The binder, an antibody Fv, covered a surface of the UPF0235 protein ENS88_08185 from Limisphaerales bacterium made up of a helix near the C terminus and the neighbouring N-terminal segment. Every structure here was computed, and every statement about binding is a prediction rather than a measurement.

Target sequence: MKCLIPTSNGVLLKLKVQPRASKNQIVGLHGDYLRLRINAPPCENAANEALIEYLSEVLQCPKSRLSIVHGHKSSIKTLSITNMDLDHISSILESQISSK

Starting design: VH: QVQLVESGGGVAQPGRSLRLSCAASGFTFGRRRMHWVRQAPGKGLEWVAGISPQGLEKYYTDSVKGRFTISRDNSRSTLYLDINSLRAEDTAVYYCARKYSGPEGLYLDLWGLGTLVTVSS VL: DIQVTQSPSSLSAFVGDRVTITCRASQGINSYFNWYQQKPGRAPKLLISSTSNLQRGVPSRFTASGSGTHFTLTISSLQPEDFATYYCQQIDYWSGSAFGGGTKVDIK

This is the structural model for those sequences.
């Protein structure tokens, strides 16, 4: 899953985010990105907070392990995930894509 | 105990099909990337195929594309390799292997003992 | 496909000899380079990961280095238990892998 990049203390997740969706949804893979739809207005804080909350629920980890490290104002974002291994994250995200 | 056990090898005629199985135990199978590696008698290791933890992504060496299918059943902790249109050059011991993907590297950290496929007329 | 070549294909050496095995590999983003040892009738065993990282329990006489497309494994003083076949491997996170053709190290 090319959207995942391992780091010394976790994983970076490359995202393409579409706000103003009717529901939060992992759409699928697109090149080096995981595509997401987020039920939030397109303003930075609301979309970013909704994104963090959604992925916290999907990954079943505390929000404190998740932070946006690049692309706060962009549809192309990089999320840092700490204390969670690559294959576990990959497995969860694949399950979300396959269950559609 | 953490292990991989291959089965389904045997003698087959060219043009026929065979299914190899790899039973995994002692670890969370659905979280791990899995691979098939083969070794012809007296020859070196050849990577054949790989599959992502839930089977979304599959990769093959060029010589087997279109003939081999890698798959997995996570509810049975089992990896498969379907070998179609068998050729003499497919004669090998087939190993099942588990991939480690972490901060200290990428490598195959667990191997089975292999199952022999012999393709002969 | 990833391509890896390995030399020599075989060598004979005395106990105590220094041996060097060479691989040339494709470059790739997020590629890693490993070395494995295989004894007859056994599955391969990882010796060195990520170009030079010695695995737990592997003797310090094993060293490896490399960059770009050129990689080496060195055994500084060959021991009786080191007679085996050695394989290099290039591996990516999200694509396939390739092994070198192997180097059989025999006792002289």
């Amino acid at each position: 899953m090319k959207c995942l990049i391992p780091t010394s203390n976790g994983v970076l997740l490359k995202l393409k985010v579409q706000p103003r969706a009717s529901k939060n949804q992992i759409v699928g893979l697109h090149g080096d990105y995981l595509r997401l739809r987020i039920n939030a207005p397109p303003c930075e804080n609301a979309a970013n907070e909704a994104l963090i909350e959604y992925l916290s629920e999907v990954l079943q980890c505390p929000k404190s392990r998740l932070s946006i490290v690049h692309g706060h104002k962009s549809s192309i974002k990089t999320l840092s995930i700490t204390n969670m291994d690559l294959d576990h994250i990959s497995s969860i995200l694949e399950s979300q894509i396959s269950s559609k | 105990q953490v292990q991989l056990v291959e089965s389904g090898g045997g003698v087959a005629q060219p043009g026929r099909s065979l299914r190899l199985s790899c039973a995994a135990s002692g670890f969370t199978f659905g979280r791990r990337r899995m691979h098939w590696v083969r070794q012809a008698p007296g020859k070196g290791l050849e990577w054949v195929a790989g599959i992502s933890p839930q089977g979304l992504e599959k990769y093959y060496t060029d010589s087997v594309k279109g003939r081999f299918t890698i798959s997995r059943d996570n509810s049975r902790s089992t990896l498969y390799l379907d070998i179609n249109s068998l050729r003499a050059e497919d004669t090998a011991v087939y190993y099942c292997a588990r991939k480690y993907s972490g901060p200290e590297g990428l490598y195959l950290d667990l191997w089975g003992l292999g199952t022999l496929v012999t393709v002969s007329s | 496909d990833i391509q890896v070549t390995q030399s020599p294909s075989s060598l004979s050496a005395f106990v105590g000899d220094r041996v060097t095995i060479t691989c040339r590999a494709s470059q790739g983003i997020n590629s890693y380079f490993n070395w494995y040892q295989q004894k007859p009738g056994r599955a391969p065993k990882l010796l060195i990961s990520s170009t030079s990282n010695l695995q737990r329990g592997v003797p310090s006489r094993f060293t490896a280095s490399g960059s770009g497309t050129h990689f080496t494994l060195t055994i500084s003083s060959l021991q009786p238990e080191d007679f085996a076949t050695y394989y290099c491997q290039q591996i990516d996170y999200w694509s396939g892998s390739a092994f070198g053709g192997g180097t059989k190290v025999d006792i002289k």

Binder residues are labelled HC (heavy chain) or LC (light chain) and numbered sequentially along each chain; unlabelled residues belong to the target. At the start, the HC loops lay along the helix from Asp87 to Ile97, while LC Tyr93 rested against Pro6 and Leu86, and LC Trp94 against Met1, Lys2, Leu4 and Leu86. Each round tested a mutation on the baseline, the best design up to that point.

## Round 1: HC Gln54

Mutating HC glutamine 54 to tyrosine, in CDR-H2, was predicted to impair binding. The glutamine had hydrogen-bonded to Ser91 and lain against Ser91 and Glu94, with a backbone hydrogen bond to the latter. The variant could not be placed reliably, but a rigid ring probably fitted here less well than a flexible amide.

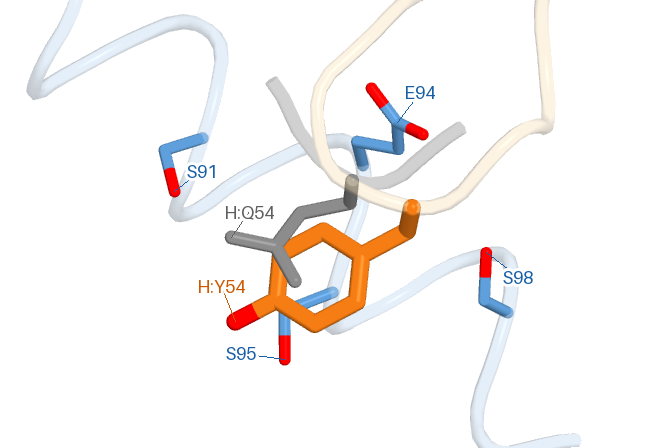
HC glutamine 54 to tyrosine near Ser91 and Glu94, with the old side chain gray, the new one orange and target residues blue. Dashes in these pictures mark polar contacts in a single prediction; some don't hold up in repeat predictions, and the text doesn't count them.

## Round 2: HC Arg31

With HC arginine 31 changed to proline in CDR-H1, the design was predicted to bind more weakly. The arginine had rested on His88 and hydrogen-bonded to it. Proline's position was uncertain, though its short ring could plausibly have lost the reach to His88 or constrained the loop.

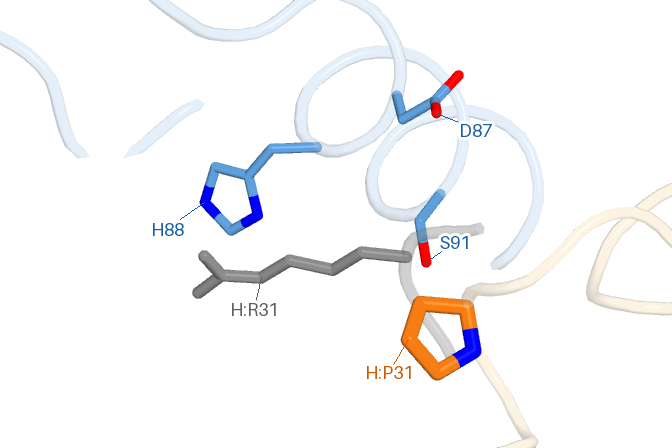
HC arginine 31 to proline, with Asp87, His88 and Ser91.

## Round 3: HC Arg31

HC arginine 31 to histidine was predicted to impair binding severely. No dependable model showed what replaced the arginine's contacts with His88. Histidine can both stack and hydrogen-bond, so the size of the penalty remained unexplained.

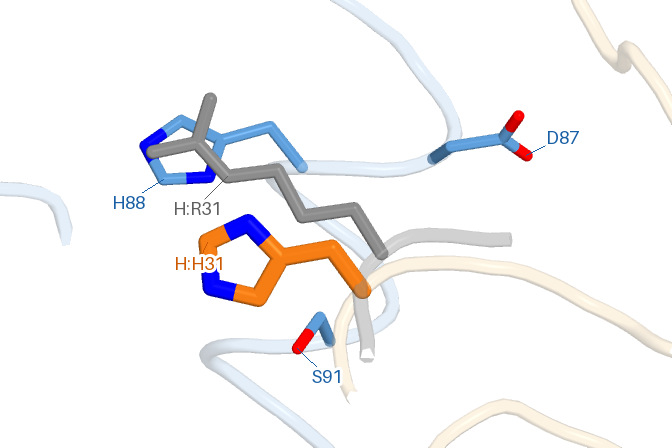
HC arginine 31 to histidine, with Asp87, His88 and Ser91.

## Round 4: HC Ser101

Changing HC serine 101 to lysine, in CDR-H3, gave a design predicted to bind far more weakly. The serine had only grazed Leu86 and Asp87. Although a positive charge might seem suited to the aspartate, the complex became uncertain, perhaps because a long side chain had no room.

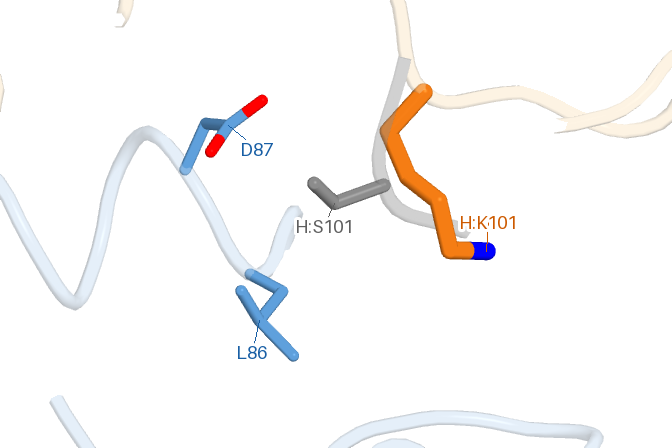
HC serine 101 to lysine, beside Leu86 and Asp87.

## Round 5: LC Tyr93

LC tyrosine 93 to glutamate, in CDR-L3, was predicted to impair binding greatly. The tyrosine had lain against the nonpolar Pro6 and Leu86, and the variant had no clear binding arrangement. This baseline may have depended on the ring's packing to hold its position.

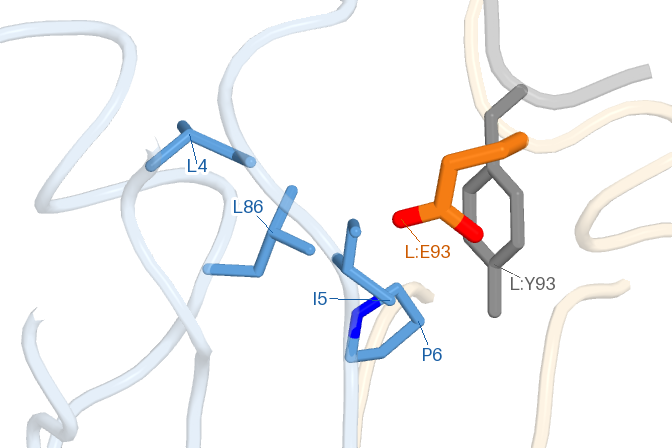
LC tyrosine 93 to glutamate, with Leu4, Pro6 and Leu86.

## Round 6: HC Arg33

After HC arginine 33 was mutated to isoleucine in CDR-H1, the Fv was predicted to bind much more weakly. The arginine had hydrogen-bonded to Ser90. The new contacts could not be established, but isoleucine offered neither a polar group nor a positive charge to this acidic helix.

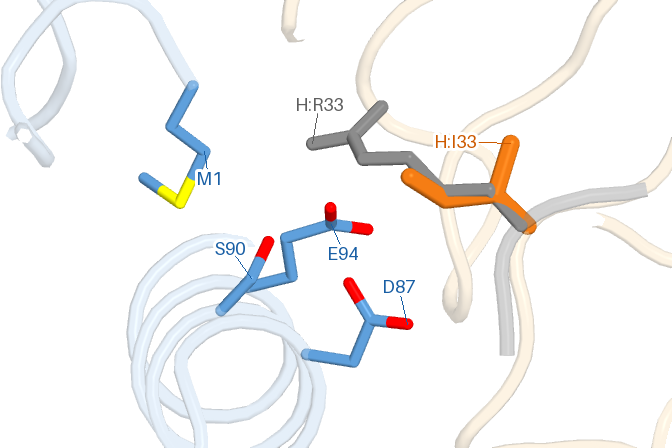
HC arginine 33 to isoleucine, with Asp87, Ser90 and Glu94.

## Round 7: HC Gly55

HC glycine 55 to valine was predicted to impair binding sharply. This CDR-H2 glycine had scarcely met Glu94, and the variant's placement was unreliable. Glycine permits backbone angles that other residues resist, so valine may have distorted the loop.

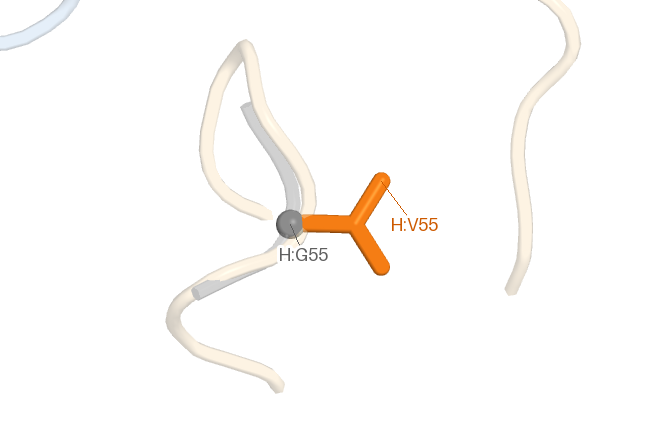
HC glycine 55 to valine, with no target residue close enough to be drawn.

## Round 8: HC Ser101

Replacing HC serine 101 with isoleucine was predicted to impair binding heavily. The serine's light contact with Leu86 and Asp87 gave way to an unresolved interface. Together with the lysine result, this suggested that the site needed something small, or the hydroxyl itself.

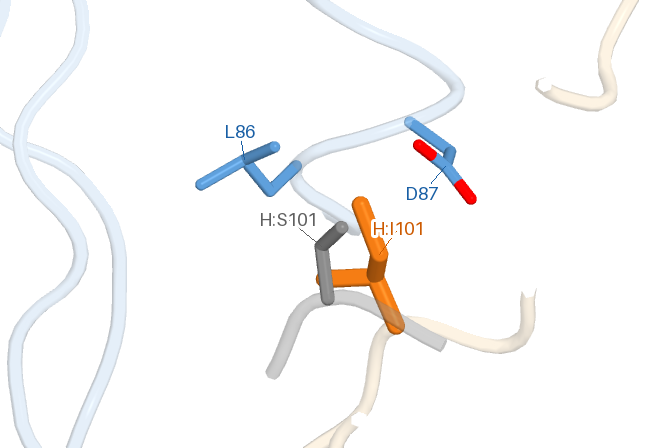
HC serine 101 to isoleucine, beside Leu86 and Asp87.

## Round 9: HC Pro53

HC proline 53 to threonine, in CDR-H2, left predicted binding about the same. Proline had sat against Ser91, whereas threonine merely brushed Ser90, Ser91 and Glu94. Hydrogen bonds from the HC Gly30 backbone to Ser91, HC Arg31 to His88 and HC Arg33 to Ser90 disappeared. The contacts did not explain why this cost so little, and proline was retained.

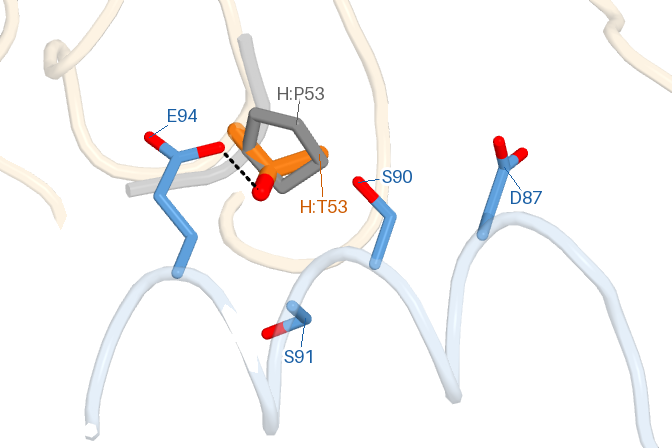
HC proline 53 to threonine, with Asp87, Ser90, Ser91 and Glu94.

## Round 10: LC Tyr93

The mutation of LC tyrosine 93 to serine produced a design predicted to bind far more weakly. No trustworthy complex emerged. Serine was probably too short to preserve the tyrosine's packing against Pro6 and Leu86.

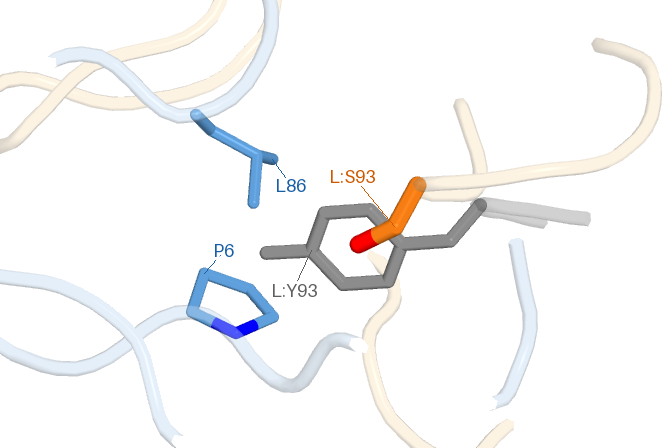
LC tyrosine 93 to serine, beside Pro6 and Leu86.

## Round 11: HC Lys99

HC lysine 99 to arginine, in CDR-H3, was predicted to improve binding. Lysine had only just reached Asp87, but arginine formed a salt bridge with it. The charge was unchanged, so the longer reach and broad guanidinium group probably made the difference. HC Arg33 lost its hydrogen bond to Ser90, and the variant became the baseline.

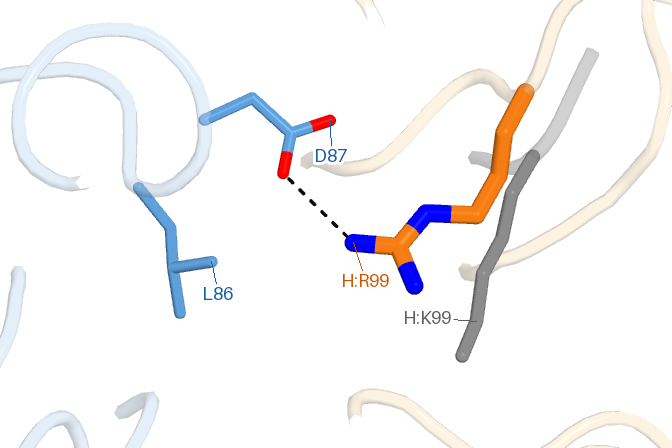
HC lysine 99 to arginine, with Leu86 and Asp87.

## Round 12: HC Ser52

With HC serine 52 mutated to arginine in CDR-H2, the design was predicted to bind much more weakly. The serine had hydrogen-bonded to Glu94. Arginine could in principle pair with that carboxylate, but the variant found no convincing position, possibly because the space was too tight.

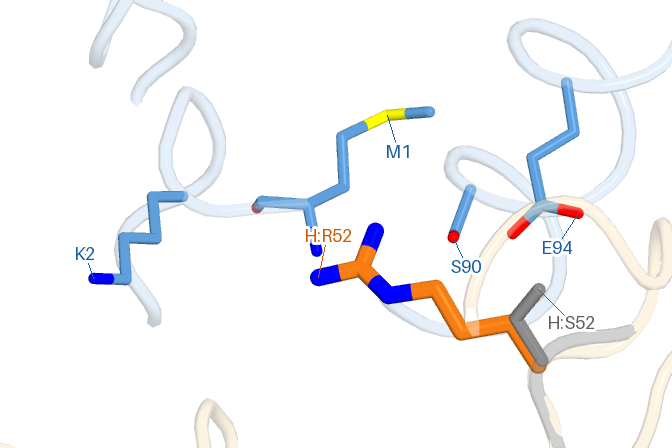
HC serine 52 to arginine, laid onto the earlier design's pose, with Met1, Lys2, Ser90 and Glu94.

## Round 13: LC Tyr93

LC tyrosine 93 to glutamate, now tested alongside HC Arg99, was predicted to improve binding greatly. Glutamate kept the packing against Pro6 and Leu86, presumably through its methylene groups. The gains appeared elsewhere: HC Ser101 hydrogen-bonded to Asp85 and to the Asp87 backbone, and settled against Asp87.

The only difference from round 5 was arginine at HC 99. Its salt bridge may have anchored the complex well enough for a slimmer LC side chain to let CDR-H3 sit closer. The mutation was carried forward.

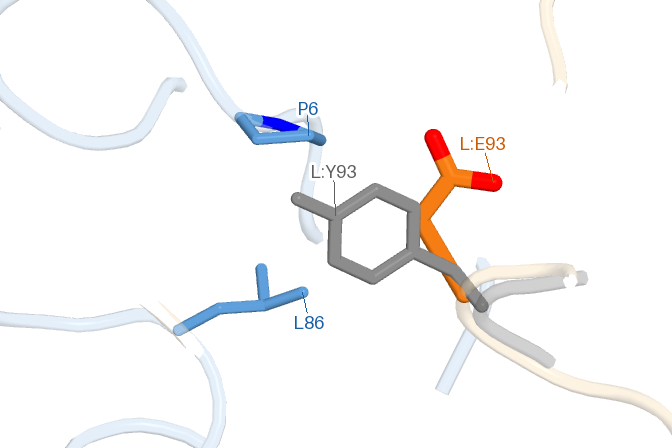
LC tyrosine 93 to glutamate, beside Pro6 and Leu86.

## Round 14: HC Ser52

Changing HC serine 52 to threonine was predicted to impair binding. The hydrogen bond to Glu94 survived, the backbones of HC Gly55 and HC Leu56 gained bonds to Glu94, and HC Glu57 no longer sat close to that like charge. However, LC Trp94 lost its packing against Leu4 and Leu86. The added methyl group may have shifted the Fv, trading valuable nonpolar contact for polar gains.

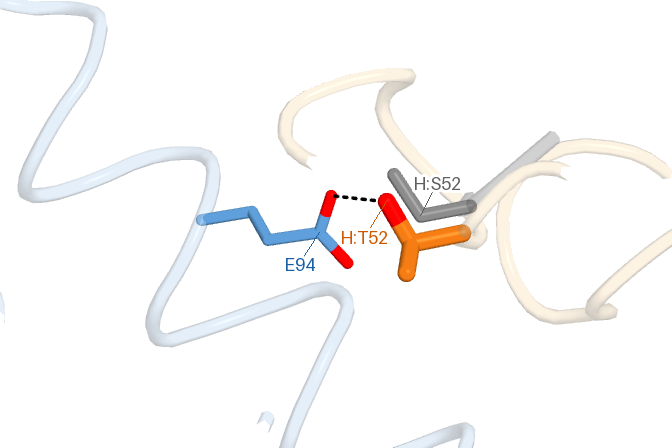
HC serine 52 to threonine, beside Glu94.

## Round 15: HC Arg31

When HC arginine 31 was changed to tyrosine, the design was predicted to bind more tightly. Tyrosine still rested on His88, though without the hydrogen bond. HC Ser101 exchanged its bond to Asp85 for a backbone-to-backbone hydrogen bond with Leu86. A large side chain covering His88 may have mattered more than bonding to it, although the smaller proline and histidine had been tested on an earlier baseline. Tyrosine joined the baseline.

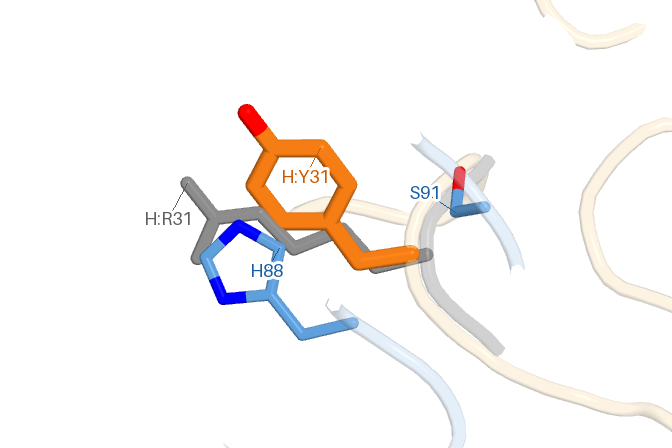
HC arginine 31 to tyrosine, with His88 and Ser91.

## Round 16: HC Pro103

Predicted binding was essentially unchanged by HC proline 103 to glycine, in CDR-H3. Proline had by then only skimmed Ser8 and Asp85, and glycine skimmed Ser8 alone, while LC Tyr32 came to rest on Pro6. This peripheral position apparently contributed little, and the baseline stood.

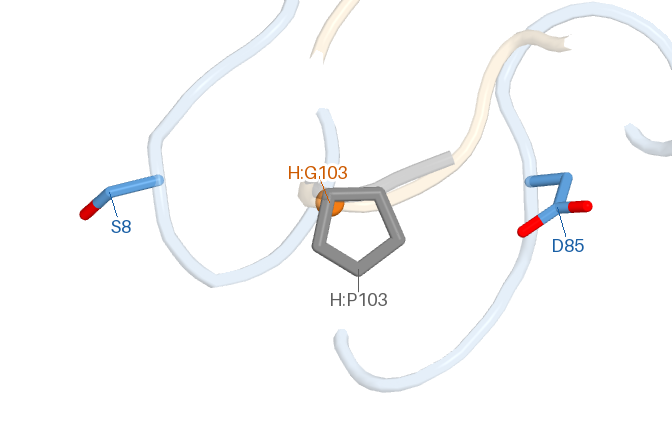
HC proline 103 to glycine, with Ser8 and Asp85.

## Round 17: LC Glu93

LC glutamate 93 to phenylalanine gave a design predicted to bind far more weakly. The ring also lay against Pro6 and Leu86, but HC Ser101 lost its hydrogen bonds to the Leu86 and Asp87 backbone, and HC Pro53 lost its packing on Asp87. As with tyrosine on the HC Arg99 background, a bulky ring seemed to keep the HC from seating closely.

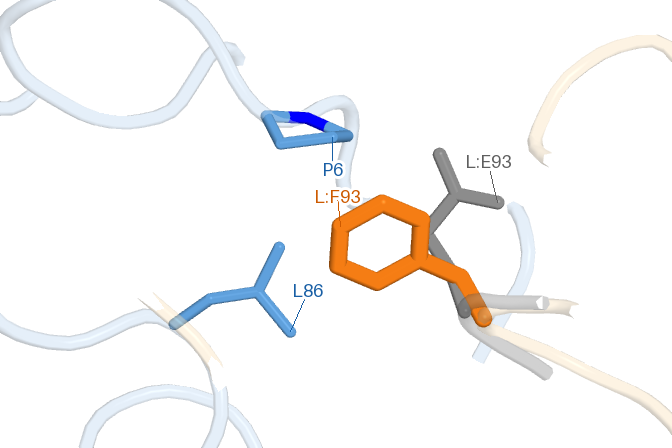
LC glutamate 93 to phenylalanine, beside Pro6 and Leu86.

## Round 18: HC Gly55

Mutating HC glycine 55 to tyrosine was predicted to impair binding severely. Glycine had made only glancing contact with Glu94, and the variant's contacts could not be determined. As with valine, the loop probably could not accommodate a side chain here.

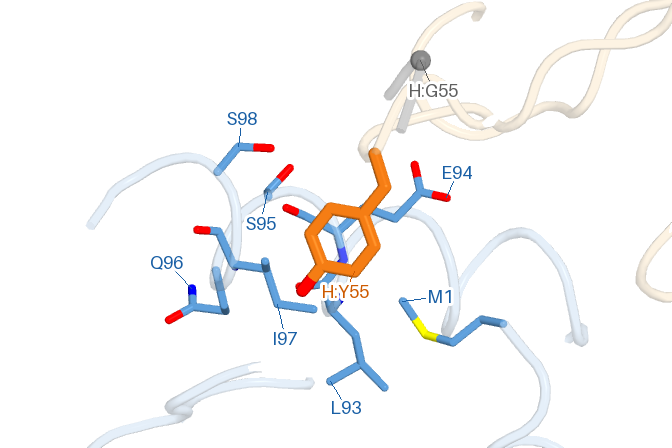
HC glycine 55 to tyrosine, laid onto the earlier design's pose, with Met1, Leu93, Glu94 and Ile97.

## What the predictions favored

The best design came from round 15 and combined HC lysine 99 to arginine, LC tyrosine 93 to glutamate and HC arginine 31 to tyrosine. Its interface was modelled with confidence, and it was predicted to bind far more tightly than the starting design.

Final design: VH: QVQLVESGGGVAQPGRSLRLSCAASGFTFGYRRMHWVRQAPGKGLEWVAGISPQGLEKYYTDSVKGRFTISRDNSRSTLYLDINSLRAEDTAVYYCARRYSGPEGLYLDLWGLGTLVTVSS VL: DIQVTQSPSSLSAFVGDRVTITCRASQGINSYFNWYQQKPGRAPKLLISSTSNLQRGVPSRFTASGSGTHFTLTISSLQPEDFATYYCQQIDEWSGSAFGGGTKVDIK

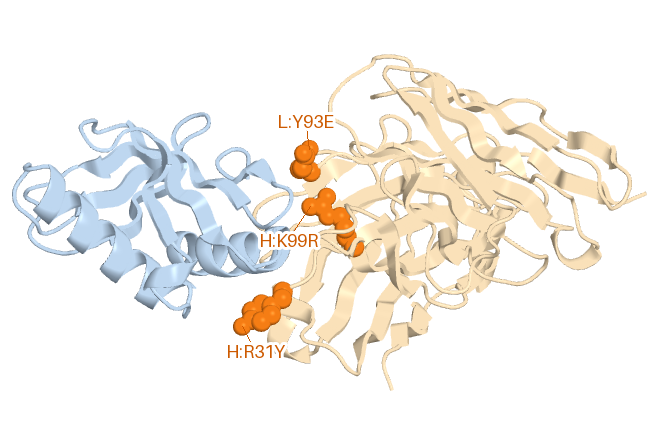
The whole final complex, with the target pale blue, the binder pale orange and side chains that differ from the start as orange spheres.

The predictions favored arginines around Asp87, which formed salt bridges with HC Arg33 and HC Arg99, and a small serine at HC 101 to bond with Asp87 and the adjoining backbone. Along the helix, they favored tyrosine at HC 31 over His88, glutamine at HC 54 against Ser91 and Glu94, serine at HC 52 for Glu94, and glycine at HC 55.

On the N-terminal side, LC Trp94 covered Met1, Lys2, Leu4, Leu86 and Ser90 and hydrogen-bonded to the target backbone, although it was never itself mutated. Beside it, glutamate was preferred at LC 93, but only with HC Arg99 present.

The predictions argued against larger residues at HC 52, 55 and 101, even when their charge complemented the target. They also disfavored proline or histidine at HC 31, isoleucine at HC 33, tyrosine at HC 54, serine at LC 93, and an aromatic ring at LC 93 once HC Arg99 was in place.